Biochemist: The target is a YdhR family protein from Paracoccaceae.

Target sequence: MIRPAFLLPRPLGGLALVEALFRRPDTPAPDGSTRGWGERISSAVAKLLMRGIAAGYSAKSDPPQGPQGGPVMLHITFRYTDLPERFRREMDEAAPFLSHVPGLISKLWAEDGAGQAAGNYLFDCRRNARMYLDEIFARGPGADPRILDVSIRILDVLTGPSRMTRALP

Starting nanobody, numbered sequentially along the chain: EVQLVESGGGLVQAGGSLGLSCSASGLTRPAYMSGWYRQAPGKQREFVARIVGKSYTVYADTVKGRFTISRDNAKNTVYLQMNSLKPEDTAVYYCSSLGFDSPSYWGQGTLVTVSS

Structure prediction before any mutation:
Amino acid sequence: MIRPAFLLPRPLGGLALVEALFRRPDTPAPDGSTRGWGERISSAVAKLLMRGIAAGYSAKSDPPQGPQGGPVMLHITFRYTDLPERFRREMDEAAPFLSHVPGLISKLWAEDGAGQAAGNYLFDCRRNARMYLDEIFARGPGADPRILDVSIRILDVLTGPSRMTRALP
Amino acid sequence: EVQLVESGGGLVQAGGSLGLSCSASGLTRPAYMSGWYRQAPGKQREFVARIVGKSYTVYADTVKGRFTISRDNAKNTVYLQMNSLKPEDTAVYYCSSLGFDSPSYWGQGTLVTVSS
Repeated sequence: MIRPAFLLPRPLGGLALVEALFRRPDTPAPDGSTRGWGERISSAVAKLLMRGIAAGYSAKSDPPQGPQGGPVMLHITFRYTDLPERFRREMDEAAPFLSHVPGLISKLWAEDGAGQAAGNYLFDCRRNARMYLDEIFARGPGADPRILDVSIRILDVLTGPSRMTRALP
Repeated sequence: EVQLVESGGGLVQAGGSLGLSCSASGLTRPAYMSGWYRQAPGKQREFVARIVGKSYTVYADTVKGRFTISRDNAKNTVYLQMNSLKPEDTAVYYCSSLGFDSPSYWGQGTLVTVSS
């Protein structure tokens, strides 16, 4: 009899999260090289969730109103100097963990196949976007010397037009 | 208007040390990311070091262990301490600064020459 776990693919599962929680950040690879930003993102997300659990973070029910409390778009662009396959592996490794970032509503991941990458993140508020930058991006791509020419913008979301075009719930 | 000015460049013998600084004016809050790049004549600009968020530092492999980046947010100044300099470190050194709501800013560069 085949167990049910083989029939249902899972998002980031409990074992992967447990491994991320016990992984020490910034641990050098066995050969002395710097670990990739995908691994660093995994560790950073686990740390942030541990702090959020201890602080009693709860799910958002309604978006805040006003410039400082409303949803924001975080737009990040950068170049990468690594091989395309390795870069894509970094993204694939990081994506399941980014789904657990507090306040992240959605993210579009984009690249041109020639060393330019972009991410458009929808966050429920500016504070959570800044927390992501300080606690996760800084430890992931920000700490990887193969990531260059970083550009960051945080823009207030125009909620009316965005809802009309189905970019907000 | 944000302006970045590098200083501290000059001529130094191989094995010597040199400290660079990058003063920013017009910033209303500390930069999220600050860094140093260098460009030797006839070569592409290359990454040297950056400091991200509160205190995460990153170095190119060619300078790791010899160079140290630091930041003084009260003075809006970023530093690059360069030790054990080699002739290959000869370049124009540029600082850069990036905030959350602004484009990247670049300094005009300071020349570092390392003689053999």

Structural biologist: Every structure and outcome here is a model's prediction, untested by experiment.

Biochemist: Is it true that S104I in the binder's CDR3 would leave binding unaffected?

Structural biologist: No, predicted binding drops. Ser104 hydrogen-bonds to the backbone of target Val150. Isoleucine has no hydroxyl to do that, which may matter, though the variant cannot be placed reliably. The starting design remains our reference, the best so far, on which each mutation is made.

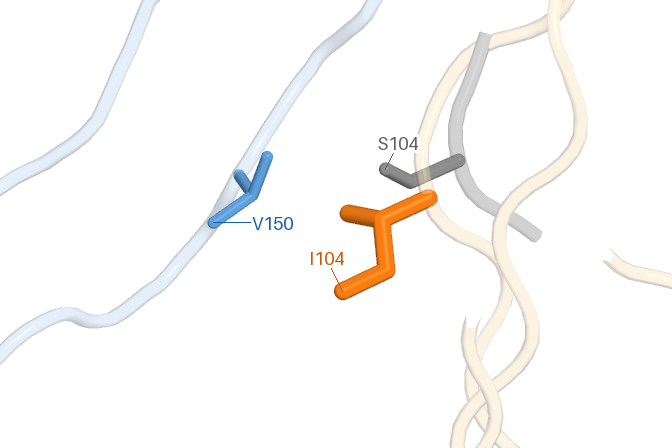
S104I beside target Val150, with the old side chain gray, the new one orange and target residues blue. Only one of the repeated predictions is pictured each time, with dashes for its possible hydrogen bonds; the text counts only contacts that most of the models share.

Biochemist: Gain, loss or no change from Y32L in CDR1?

Structural biologist: A predicted loss. Tyr32 lies against target Leu133, Phe137 and Ile152 and hydrogen-bonds to the Leu133 backbone. The variant's binding position is uncertain, but leucine probably lacks the reach and hydroxyl to do both jobs.

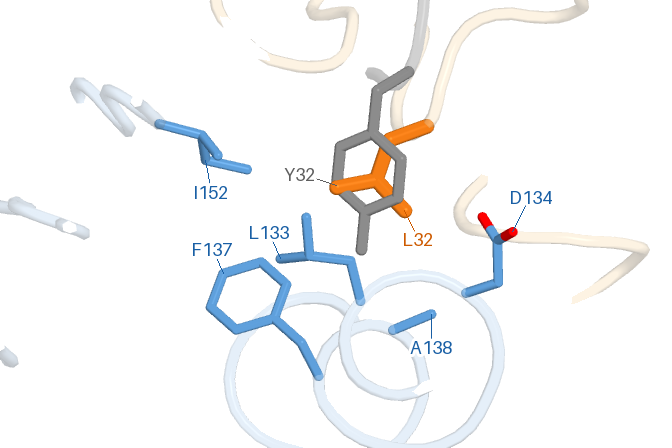
Y32L with target Leu133, Phe137 and Ile152.

Biochemist: Choose one label for V52W in CDR2: beneficial, detrimental or neutral.

Structural biologist: Detrimental, in the model. Val52 fits against target Ala138 and Gly142, small helix residues that allow a close approach. No dependable arrangement emerges with tryptophan, which may be too bulky there.

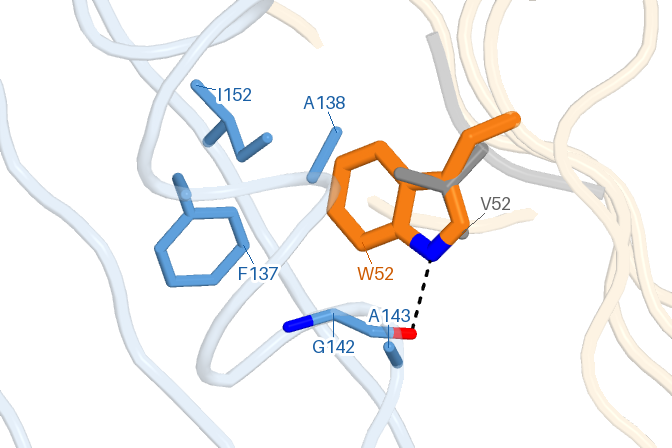
V52W with target Phe137, Ala138 and Gly142.

Biochemist: Would M33L in CDR1 leave binding unaffected?

Structural biologist: No, binding is expected to fall. Met33 rests on target Val150. Leucine is also hydrophobic, but shorter and branched, so it may fit less well; its own contacts are uncertain.

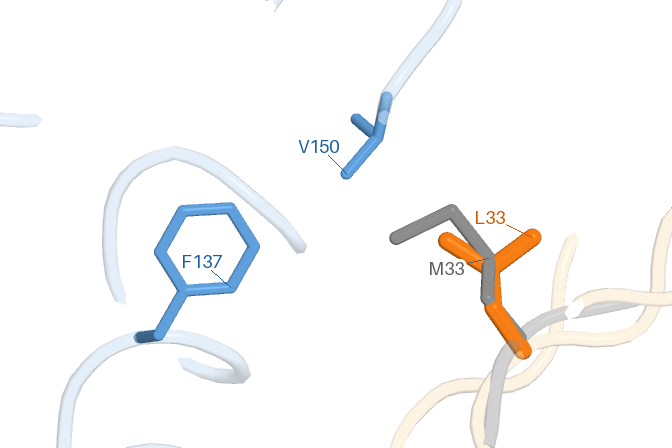
M33L with target Phe137 and Val150.

Biochemist: Gain, loss or no change from R50L in CDR2?

Structural biologist: A computed loss. Arg50 hydrogen-bonds to the backbone of target Pro141, Gly142, Asp144 and Ile147, where a helix runs into a loop. Exposed carbonyls suit arginine, whereas leucine's side chain cannot bond to them. That is the likely cost, although the model cannot settle how this variant sits.

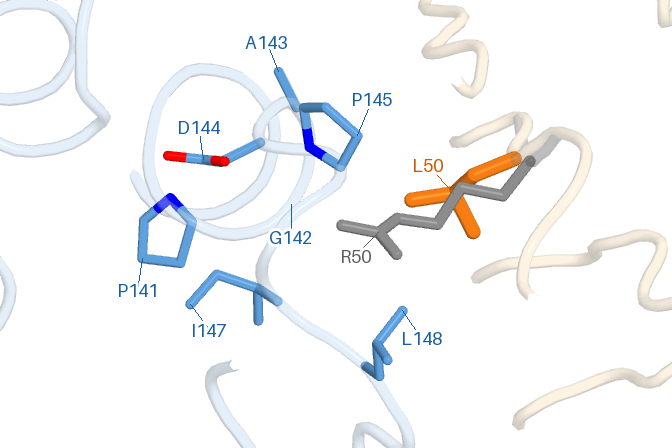
R50L laid onto the earlier design's pose, with target Pro141, Gly142, Asp144 and Ile147.

Biochemist: Is L98Y in CDR3 beneficial, detrimental or neutral?

Structural biologist: Detrimental, by prediction. Leu98 lies along target Val150, Ser151 and Ile152, at the start of a strand. Tyrosine yields no trustworthy placement, perhaps because its ring crowds that surface. The starting design is still the reference.

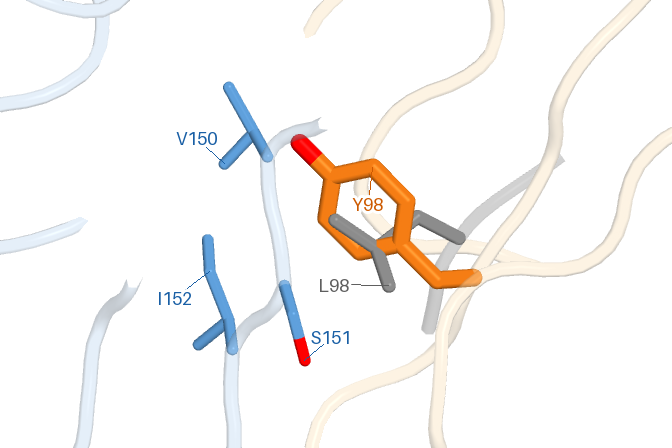
L98Y with target Val150, Ser151 and Ile152.

Biochemist: Is it true that G53H in CDR2 would leave binding unaffected?

Structural biologist: No, predicted binding rises. Gly53 only grazes target Asp134, while histidine rests against it and forms a hydrogen bond. Giving this acidic helix residue a polar partner plausibly explains the gain. G53H joins the reference.

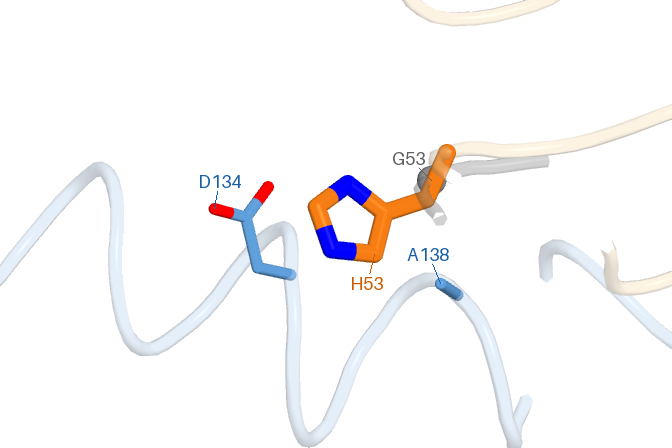
G53H with target Asp134 and Ala138.

Biochemist: Gain, loss or no change from D101N in CDR3?

Structural biologist: A predicted gain. Asp101 makes only glancing contact with target Arg126, Arg153 and Ile154. Asn101 sits against Arg153 and Ile154 and hydrogen-bonds to the Ile154 backbone, while its own backbone bonds to Arg153 and the Ile152 backbone. Unlike aspartate, the amide can donate hydrogen bonds, which may help it settle along this strand.

Elsewhere, binder Val52 picks up contact with target Gly142, and binder Ser104 loses its bond to target Val150. Binder Arg45 gives up a salt bridge with target Asp149 but also escapes the like charge of target Arg79. The reference now carries G53H and D101N.

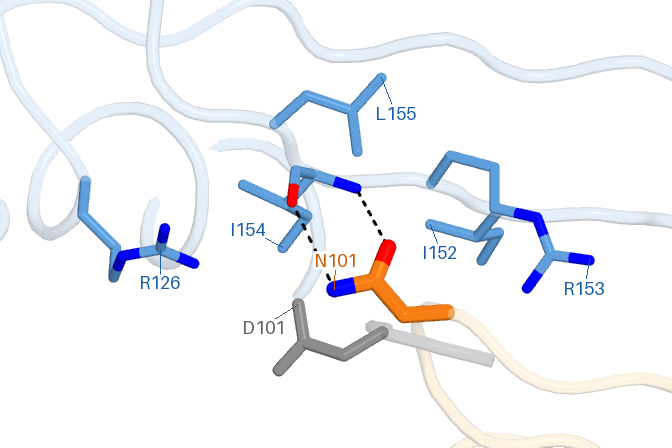
D101N with target Ile152, Arg153 and Ile154.

Biochemist: Choose a label for F100W in CDR3: beneficial, detrimental or neutral.

Structural biologist: Detrimental, as modelled. Phe100 nestles among target Arg130, Leu133, Ile152 and Ile154, bridging helix and strand. Tryptophan keeps only the helix contacts, Arg130 and Leu133. Binder Asn101 also loses its backbone pairing with Ile152 and its packing against Arg153, so the larger ring seems to push the loop off the strand.

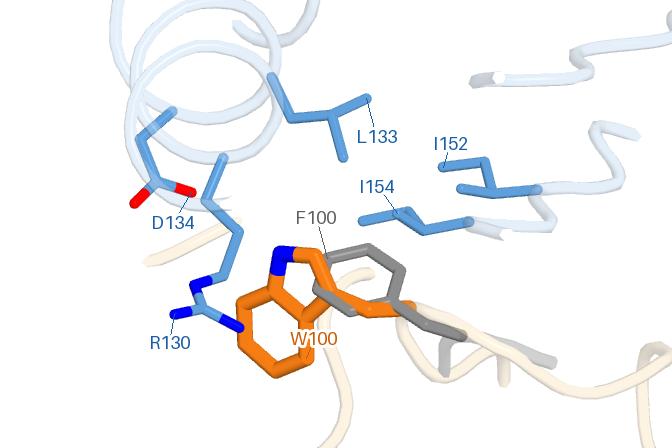
F100W with target Arg130, Leu133, Ile152 and Ile154.

Biochemist: Would binding be unaffected by L98A?

Structural biologist: No, it is predicted to drop. In the reference, Leu98 covers target Val150 and Ile152, whereas alanine scarcely reaches Val150. Binder Tyr37 gains contact with target Leu148 and binder Ser104 recovers its bond to Val150, while binder Val52 leaves target Gly142. Those additions apparently cannot replace the hydrophobic cover.

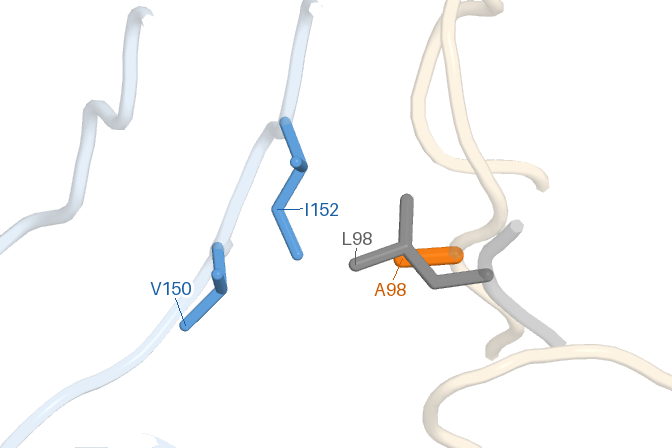
L98A with target Val150 and Ile152.

Biochemist: Gain, loss or no change from Y32P?

Structural biologist: A large predicted loss. Proline removes the ring lying on target Leu133, Phe137 and Ile152, along with the hydroxyl, and may also distort CDR1. The modelled complex is too uncertain to show new contacts.

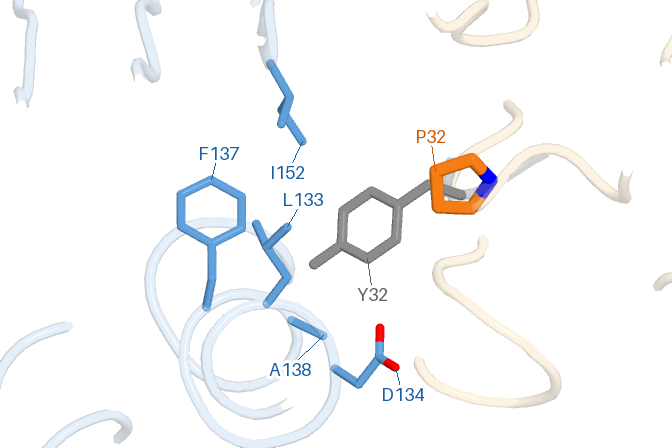
Y32P laid onto the earlier design's pose, with target Leu133, Phe137 and Ile152.

Biochemist: Which label fits V52N: beneficial, detrimental or neutral?

Structural biologist: Strongly detrimental, in the prediction. Valine's fit against target Ala138 and Gly142 dwindles to a faint touch on Ala138. A polar amide probably suits this close, nonpolar spot poorly. Together with the V52W step, this suggests that both size and hydrophobicity matter.

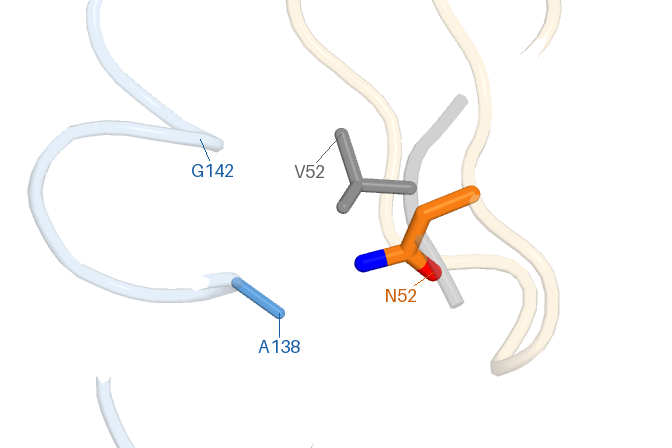
V52N with target Ala138 and Gly142.

Biochemist: Is it true that Y32V would leave binding unaffected?

Structural biologist: No, predicted binding falls sharply against the reference carrying G53H and D101N. Valine is probably too short to span target Leu133, Phe137 and Ile152 as tyrosine does, and it has no hydroxyl to bond with the Leu133 backbone. How this variant sits on the target is unresolved.

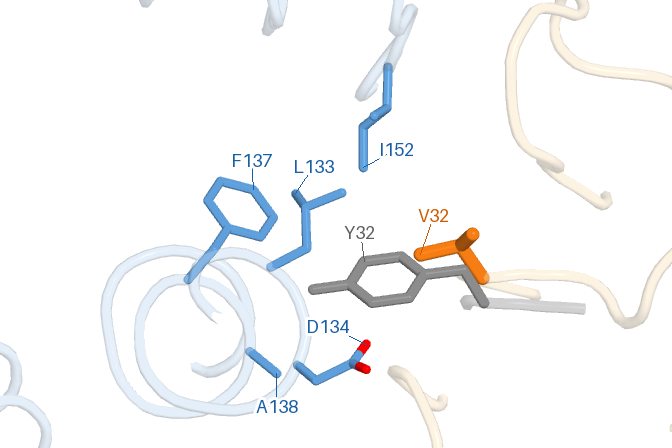
Y32V with target Leu133, Phe137 and Ile152.

Biochemist: Gain, loss or no change from V58A in CDR2?

Structural biologist: A computed gain. Valine and alanine both contact target Ala143 and Pro145, so the contacts do not explain the improvement. A smaller side chain might sit more easily at the helix end. V58A joins G53H and D101N in the reference.

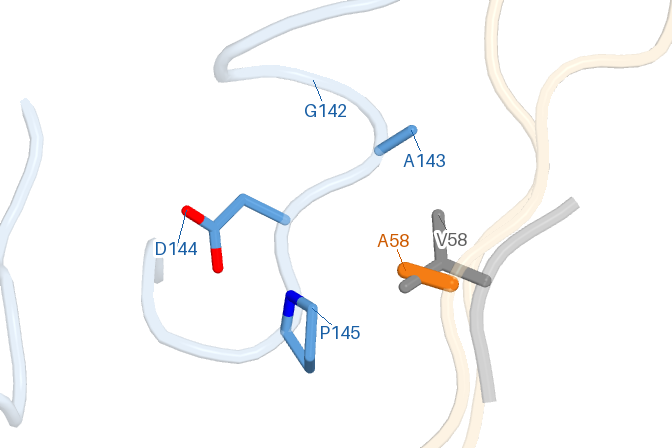
V58A with target Ala143 and Pro145.

Biochemist: Choose a label for Y32L on this reference: beneficial, detrimental or neutral.

Structural biologist: Strongly detrimental, by prediction. Leucine only brushes target Leu133, Asp134, Phe137 and Ile152, and tyrosine's hydrogen bond to the Leu133 backbone is gone. Hydrophobicity alone appears insufficient here.

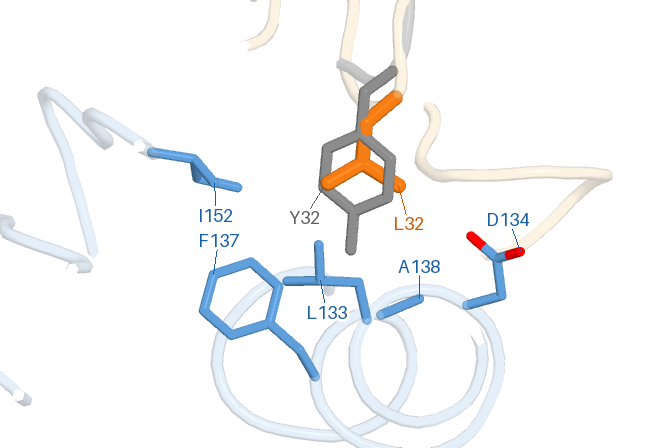
Y32L with target Leu133, Asp134, Phe137 and Ile152.

Biochemist: Is it true that F100I would leave binding unaffected?

Structural biologist: Yes, predicted binding is essentially unaffected. Isoleucine keeps phenylalanine's contacts with target Arg130, Leu133, Ile152 and Ile154, suggesting that hydrophobic fit matters more than aromaticity. The reference retains Phe100.

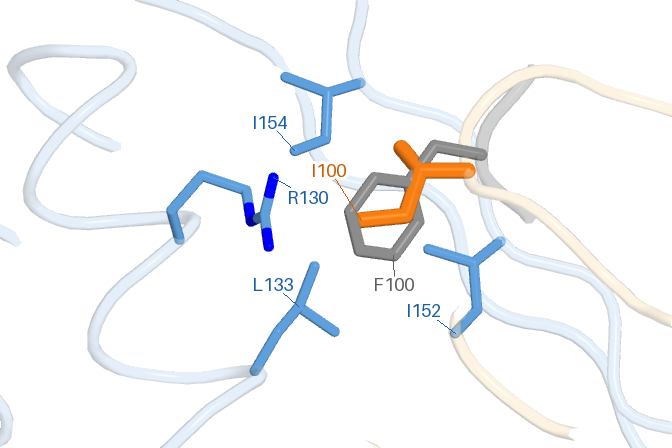
F100I with target Arg130, Leu133, Ile152 and Ile154.

Biochemist: Which design comes out best overall?

Structural biologist: The one carrying G53H, D101N and V58A, which is predicted to be far better than the start and has a confidently modelled interface.

Its sequence: EVQLVESGGGLVQAGGSLGLSCSASGLTRPAYMSGWYRQAPGKQREFVARIVHKSYTAYADTVKGRFTISRDNAKNTVYLQMNSLKPEDTAVYYCSSLGFNSPSYWGQGTLVTVSS

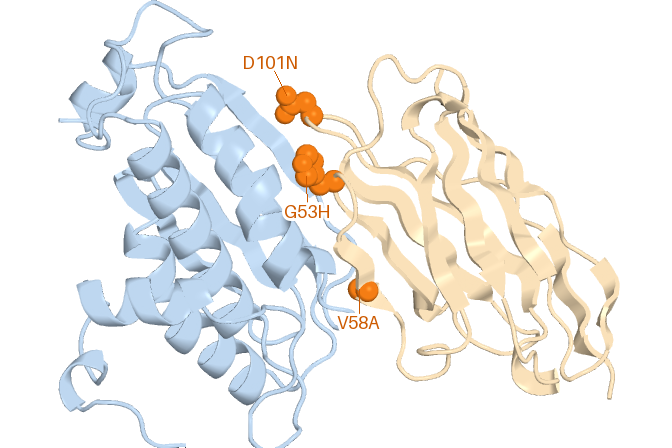
The final complex, with the target pale blue, the binder pale orange and the side chains changed by G53H, D101N and V58A as orange spheres.

Biochemist: What does this target want from a binder?

Structural biologist: The predictions favor hydrophobic cover over target Leu133, Phe137, Val150, Ile152 and Ile154. On the binder, that means Tyr32, Met33, Leu98 and either phenylalanine or isoleucine at 100, with compact Val52 and Ala58 along the helix and its end.

They also favor hydrogen bonds around that patch: binder Arg50 to the target backbone where the helix ends, His53 to target Asp134, and Asn101 to the target strand. Serine is preferred over isoleucine at 104.

They disfavor replacing Tyr32 with smaller nonpolar residues, putting leucine at 33 or 50, making 52 polar, trimming 98 to alanine, and introducing tryptophan at 52 or 100 or tyrosine at 98.